Student: The target is a DUF1829 domain-containing protein: MAQLDIDFSKQYLEWLKQNIEQYQVRDSIFRITLPFLDRNNDCVEVYIVDNGDGTYQITDDGATINDLEFSGFDIETSERRKKILNSIIAAYGITRLDTNELVVKCTRDDLPLKKHMLAQCMVKVSDMFYLSKNTIQSVFLDDVQSFFDANDVRYVDNICLTGKSKLTTHYDFAIARSKKSAERFIKVVNNMDLNAARNIIFAWNDTKDMRQPEAKLYAFIQNTDKKISDDAIGALKEYEIKPALWSKKDSYISELIA

The starting nanobody, numbered sequentially, is: EVQLVESGGRLVRTGGSLRLSCAASGRADSDLSMGWFRQAPGKEREVVAAIRGITGRTWHADFVKGRFTISRDNAKNTVYLQMNSLKPEDTAVYYCAAREITAFTSEDLAYWGQGTQVTVSS

Computed backbone of the complex, before any changes:
Amino acid sequence: MAQLDIDFSKQYLEWLKQNIEQYQVRDSIFRITLPFLDRNNDCVEVYIVDNGDGTYQITDDGATINDLEFSGFDIETSERRKKILNSIIAAYGITRLDTNELVVKCTRDDLPLKKHMLAQCMVKVSDMFYLSKNTIQSVFLDDVQSFFDANDVRYVDNICLTGKSKLTTHYDFAIARSKKSAERFIKVVNNMDLNAARNIIFAWNDTKDMRQPEAKLYAFIQNTDKKISDDAIGALKEYEIKPALWSKKDSYISELIA
Amino acid sequence: EVQLVESGGRLVRTGGSLRLSCAASGRADSDLSMGWFRQAPGKEREVVAAIRGITGRTWHADFVKGRFTISRDNAKNTVYLQMNSLKPEDTAVYYCAAREITAFTSEDLAYWGQGTQVTVSS
């Protein structure tokens, strides 16, 4: 049998290519139908609007939140539901308009990423009906994310990389490369000890070559309420992992925005 | 560049009906998301209903669902708000507002009408 000829990644990419549809609605407006399903088993649809100045807007034209409200999921009368919705939208860098449109502005270069982020946001918001995916992560993870949002750090969250070991490692955030900066990965660590440092070092060495050669890892460490072992910090530095102490968080903004 | 003119506001009795109109003029090639907003004395302005610029789908706030209906006549370039089963708490100045579909945030509602008074007596 020719089982060694199977390329599962190529097969998936060909399936995506065949199952993504583009339709020109008007001169500057395109509808993209993606093979991602919402809770109603309907394909996700987004609209790309060419602004004419080198920028684009991507929007769901209000479909996601209105479908929830039409289904009887009342967001506006529940403080908990509003917090969950706002957390999801902020995590993907999406703006909610007064008319419940979900929107994001982008350039041609980051349009594929922003489209992917909006699609994920739409599915996650749709799933609020059945699942609470806004589980409380550590308080510190929330603090780091809020800091990035406040400083306009452009990130993608929940990145999984498969390493040389065939094990999959989760990173909390990633920032795309630019002319000035390599791709940057971020692991948020509330309790940094030697075991955490060892796990991060193994995971980074296992996965770092699966991306760009200059990719960097920042370990954001909560150190304002607790003393951190010098040995753990030293171990990270020895393996070229940047220990970003929360007490000095402002010193990293320029590197992360770049 | 887009001008919005509302009409149809008047005094009506509780339980009555009223139809507001908003005529849009100006840029002929603009796709607009449009909506109705209201502001009662001493209260913040609130969205009542909207019609999407891309799909033409409609949305209504919970406090008016089943009573108010937004619609659009593309031939007349006019948006309507049909208001049924009116209550005294519906008393407000009603505004037509629009944004170009290229608007980036909710604060980019660039065009507002002058408003039309609706008064519902008990």

Tutor: All structures and outcomes here are computational predictions, not measurements.

Student: Does changing the binder's arginine 52 to threonine, in CDR2, retain, exceed or fall short of the starting binding?

Tutor: It far exceeds it in the prediction. Arg52 hydrogen-bonds to the backbone of target Asp61 and Thr99. Thr52 gives up the Thr99 bond but engages both backbone and side chain of Asp61, which also gains bonds to binder Ile54 and Arg57. A small hydroxyl side chain probably lets the loop settle around that aspartate. This mutant becomes the parent sequence.

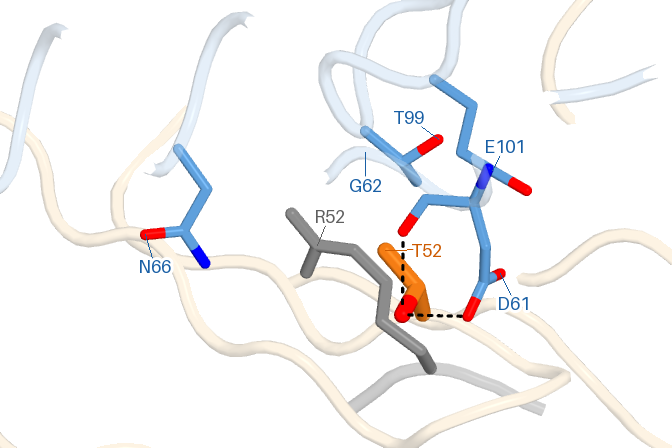
Arginine 52 (old side chain, gray) to threonine (new, orange), with target Asp61, Thr99 and Glu101 (blue). Each close-up shows one of several predicted models, with close polar atoms joined by dashes; only those that persist from model to model count as bonds in the text.

Student: What happens to affinity with threonine 102 to aspartate plus serine 106 to asparagine, in CDR3?

Tutor: Predicted affinity falls. Asn106 gains hydrogen bonds to target Asp98, but position 102 stops packing against target Val49, and binder Arg57 loses its salt bridge. Neither substitution is kept.

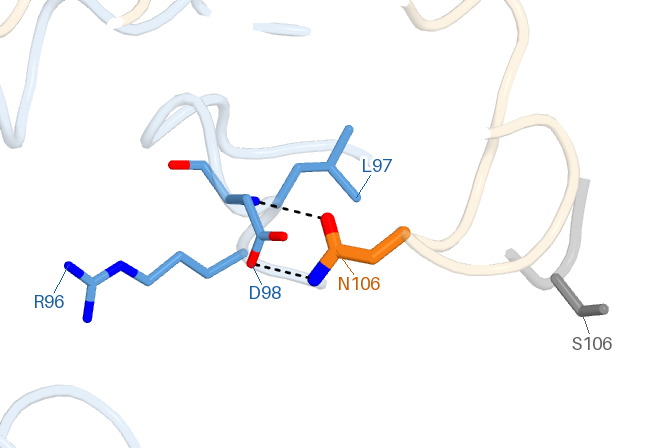
Serine 106 to asparagine, overlaid near target Leu97 and Asp98.

Student: Does leucine 32 to tyrosine, in CDR1, reduce affinity?

Tutor: No, computed affinity seems steady. Neither residue makes lasting contact with the target, though some contacts shift elsewhere. The parent sequence stays.

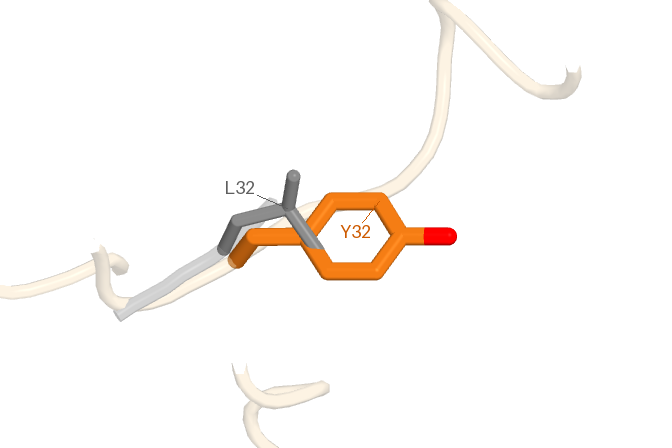
Leucine 32 to tyrosine, with no target residue close enough to draw.

Student: Does threonine 102 to aspartate alone make a weaker or stronger partner?

Tutor: Weaker, the model suggests, so it is dropped. Threonine rests against target Val49, whereas aspartate only grazes it. A carboxylate probably suits that hydrophobic neighbor poorly.

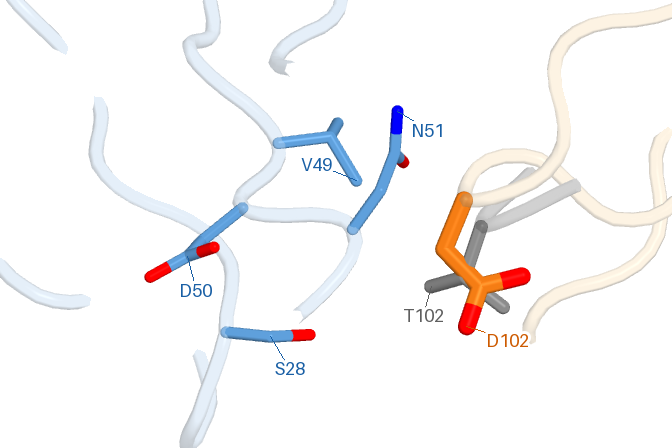
Threonine 102 to aspartate, with target Val49, Asp50 and Asn51.

Student: Which way does affinity move with isoleucine 54 to tyrosine plus glycine 56 to asparagine, in CDR2?

Tutor: Sharply downward in the prediction, and both are discarded. Ile54 nestles against target Ile29, Tyr47 and Asp61, while Gly56 brushes Asp61. Larger residues may not fit, but the mutant cannot be placed reliably, so the cause is uncertain.

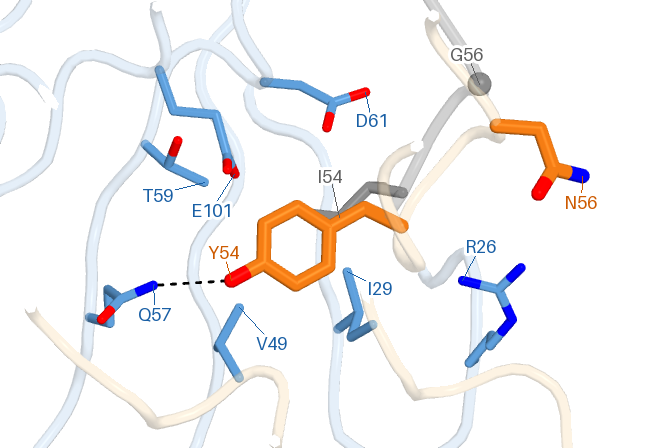
Isoleucine 54 to tyrosine and glycine 56 to asparagine, with target Arg26, Ile29 and Asp61.

Student: Does arginine 99 to leucine, in CDR3, match, exceed or fall short of the parent sequence?

Tutor: Its modelled binding falls far short. Arg99 forms a salt bridge with target Glu101, hydrogen-bonds to Gln57 and lies against Leu97. Leucine, shorter and uncharged, loses all of these and merely skims target Thr99. Arginine stays.

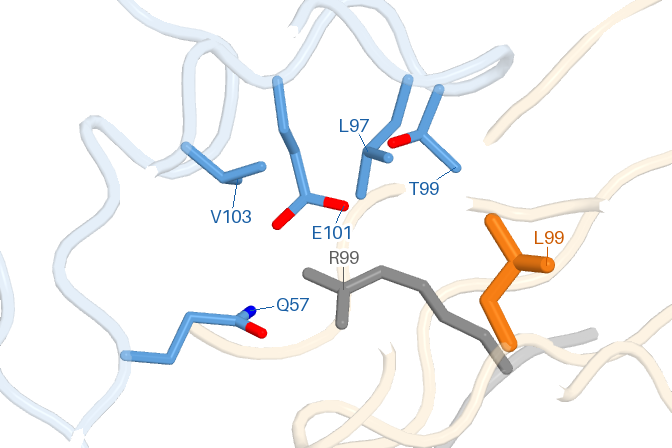
Arginine 99 to leucine, with target Gln57, Leu97 and Glu101.

Student: What happens with aspartate 108 to glutamate, also in CDR3?

Tutor: Predicted affinity holds about steady. Asp108 touches target Leu97 and bonds to the backbone of target Asp98, but sits near its negative charge. Glutamate disengages, so lost contact may offset relieved repulsion. The parent sequence is unchanged.

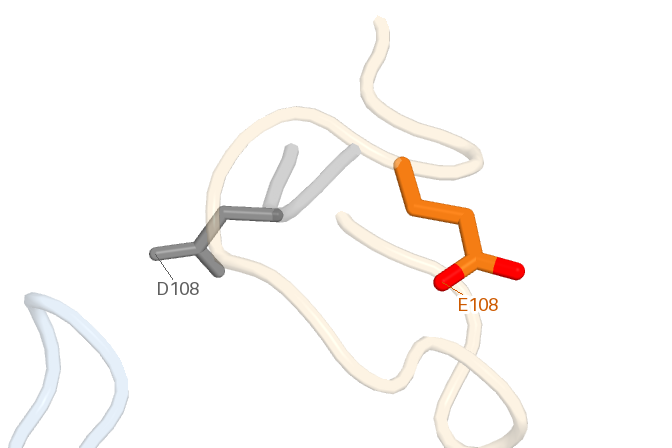
Aspartate 108 to glutamate, overlaid, with no target residue within drawing range.

Student: Does glycine 53 to arginine, in CDR2, reduce affinity?

Tutor: Yes, computed affinity decreases greatly. Glycine hardly meets the target, while arginine bonds to target Gln57 and Glu101. However, binder Thr52 loses its packing against Glu101, and binder Lys65 its salt bridge to target Glu69. Crowding is possible, though the contacts don't fully explain the drop. Glycine stays.

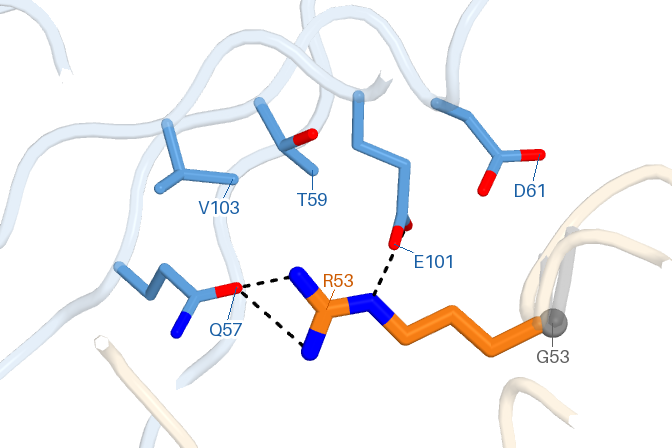
Glycine 53 to arginine, with target Gln57, Asp61 and Glu101.

Student: Is the CDR2 mutant with alanine 50 to arginine and glycine 56 to glutamine weaker or stronger?

Tutor: Much weaker, it appears from the model. Both positions keep their contacts, but target Asp61 loses its backbone bond to binder Thr52 and its salt bridge to Arg57. Added bulk at either position may disturb the loop. Neither is kept.

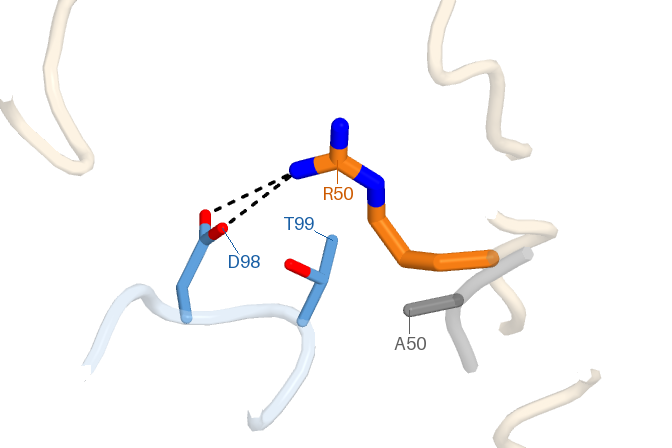
Alanine 50 to arginine, with target Asp98 and Thr99.

Student: Which direction does affinity take with phenylalanine 104 to methionine, in CDR3?

Tutor: Downward, as predicted here. Both residues lie against target Gln57, Val103 and Lys105, and methionine even adds Val104. The rigid ring may cover this strand surface better than a flexible chain. Phenylalanine stays.

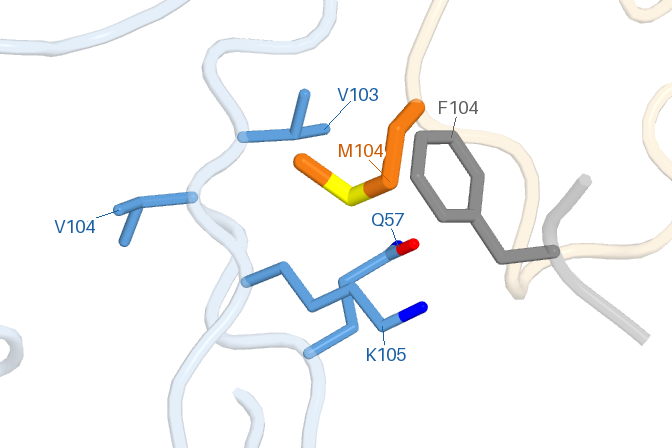
Phenylalanine 104 to methionine, overlaid near target Gln57, Val103 and Lys105.

Student: How does isoleucine 101 to threonine, in CDR3, compare with the parent sequence?

Tutor: It falls far short in predicted binding and is dropped. Packing against target Val49 and the backbone bond to Gln57 persist, although binder Arg57 and Trp59 lose contacts. A smaller, polar side chain probably shields this spot less well.

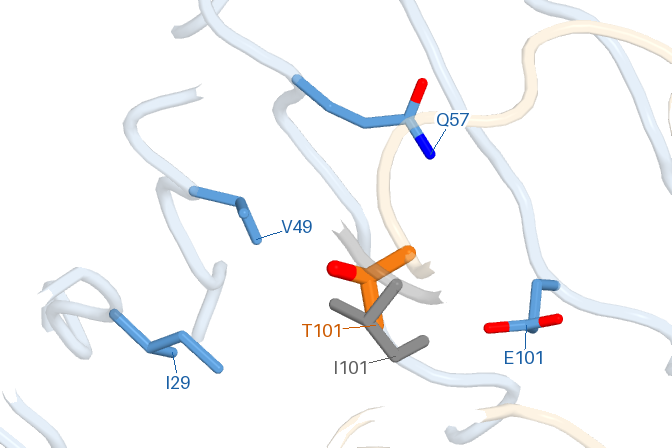
Isoleucine 101 to threonine, with target Ile29, Val49 and Gln57.

Student: What happens with threonine 55 to aspartate, in CDR2, plus phenylalanine 104 to glutamate?

Tutor: Modelled affinity falls steeply. Thr55's side-chain hydrogen bond to target Asp61 gives way to neighboring negative charges. Glu104 forms a salt bridge with target Lys105 but loses the packing against Gln57 and Val103. Either could be responsible, and both are discarded.

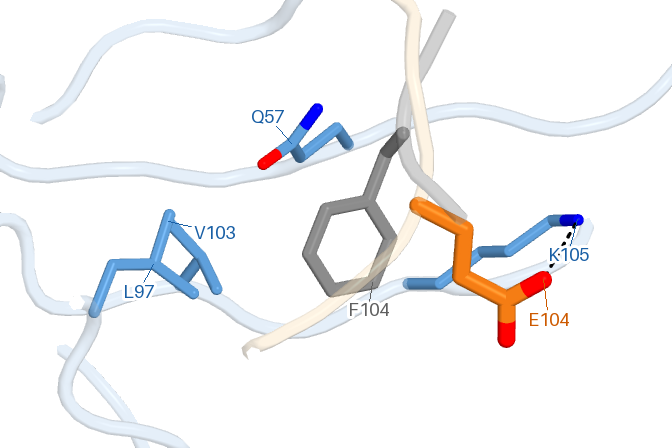
Phenylalanine 104 to glutamate, with target Gln57, Val103 and Lys105.

Student: Does isoleucine 54 to tyrosine with arginine 99 to aspartate reduce affinity?

Tutor: Yes, a large decrease is predicted, and the binder sits differently. Tyr54 keeps none of isoleucine's contacts, and Asp99 pairs with target Arg26 instead of Glu101. Their effects can't be separated, and the parent sequence stays.

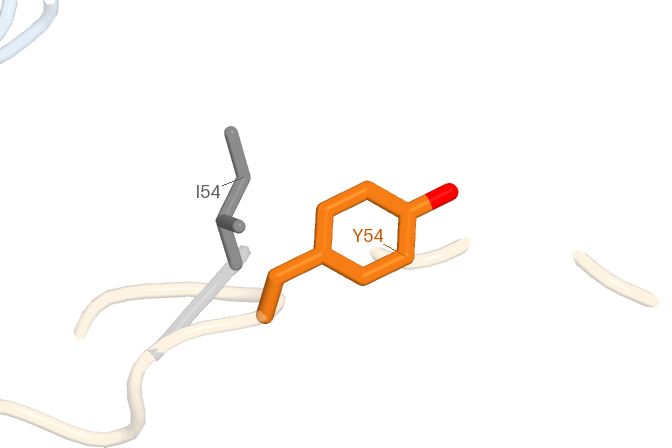
Isoleucine 54 to tyrosine, overlaid, with no target residue near enough to show.

Student: Does isoleucine 101 to leucine with threonine 102 to lysine give a weaker or stronger partner?

Tutor: Stronger, according to the model. Both positions stop packing against target Val49, but Leu101 keeps the backbone bond to target Gln57, and Lys102 reaches target Ser28 with a hydrogen bond. Binder Gly53 also regains a backbone bond to target Arg26. Neither substitution can take sole credit, and this mutant becomes the parent sequence.

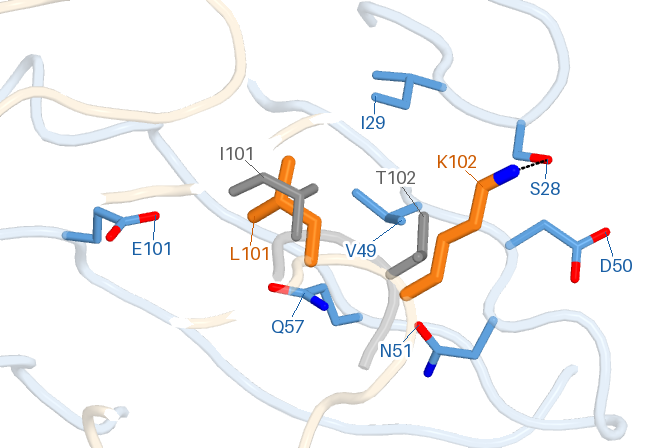
Isoleucine 101 to leucine and threonine 102 to lysine, with target Ser28, Val49 and Gln57.

Student: Which way does affinity move with leucine 101 to glutamine?

Tutor: Downward in the prediction. Glutamine keeps the backbone bond and adds packing against target Ile29 and Val49, but binder Phe104 loses contact with target Gln57 and Val103. As with threonine, polarity seems unwelcome here. Leucine stays.

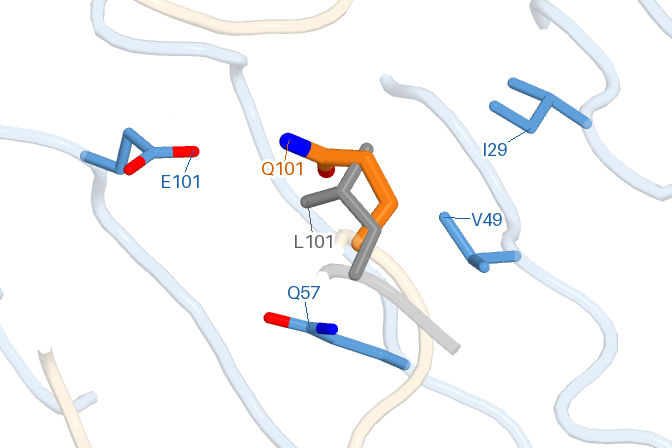
Leucine 101 to glutamine, with target Ile29, Val49 and Gln57.

Student: Does arginine 99 to tyrosine retain, exceed or fall short of the parent sequence's binding?

Tutor: It is predicted to fall far short and is dropped. Tyrosine leans on target Thr99 but loses arginine's contacts with Gln57, Leu97 and Glu101. This position apparently needs both reach and positive charge.

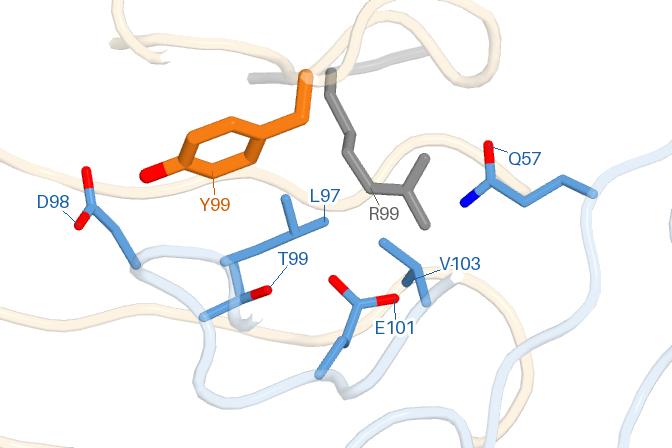
Arginine 99 to tyrosine, with target Gln57, Thr99 and Glu101.

Student: Which design is best overall?

Tutor: The one combining arginine 52 to threonine, isoleucine 101 to leucine and threonine 102 to lysine. Its predicted binding far exceeds the starting design's, with moderate confidence in the interface: EVQLVESGGRLVRTGGSLRLSCAASGRADSDLSMGWFRQAPGKEREVVAAITGITGRTWHADFVKGRFTISRDNAKNTVYLQMNSLKPEDTAVYYCAARELKAFTSEDLAYWGQGTQVTVSS

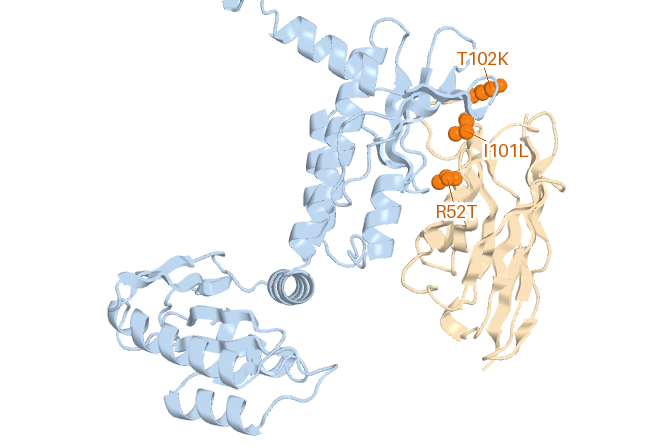
The final complex, with the target pale blue, the binder pale orange and the substituted side chains as orange spheres.

Student: What does this target want from a binder?

Tutor: In CDR2, the predictions favor small hydroxyl residues, Thr52 and Thr55, around target Asp61, with aliphatic Ile54 against target Ile29 and Tyr47. In CDR3, they favor Arg99 paired with target Glu101, a hydrophobic residue at 101 whose backbone bonds to target Gln57, and aromatic Phe104. Lys102 does well, at least alongside Leu101.

They disfavor arginine at binder position 53, replacing Arg99, polar residues at 101 and aspartate at 102. Added bulk at 50, 54 or 56 and acids at 55 or 104 also look risky, though that evidence comes only from paired substitutions.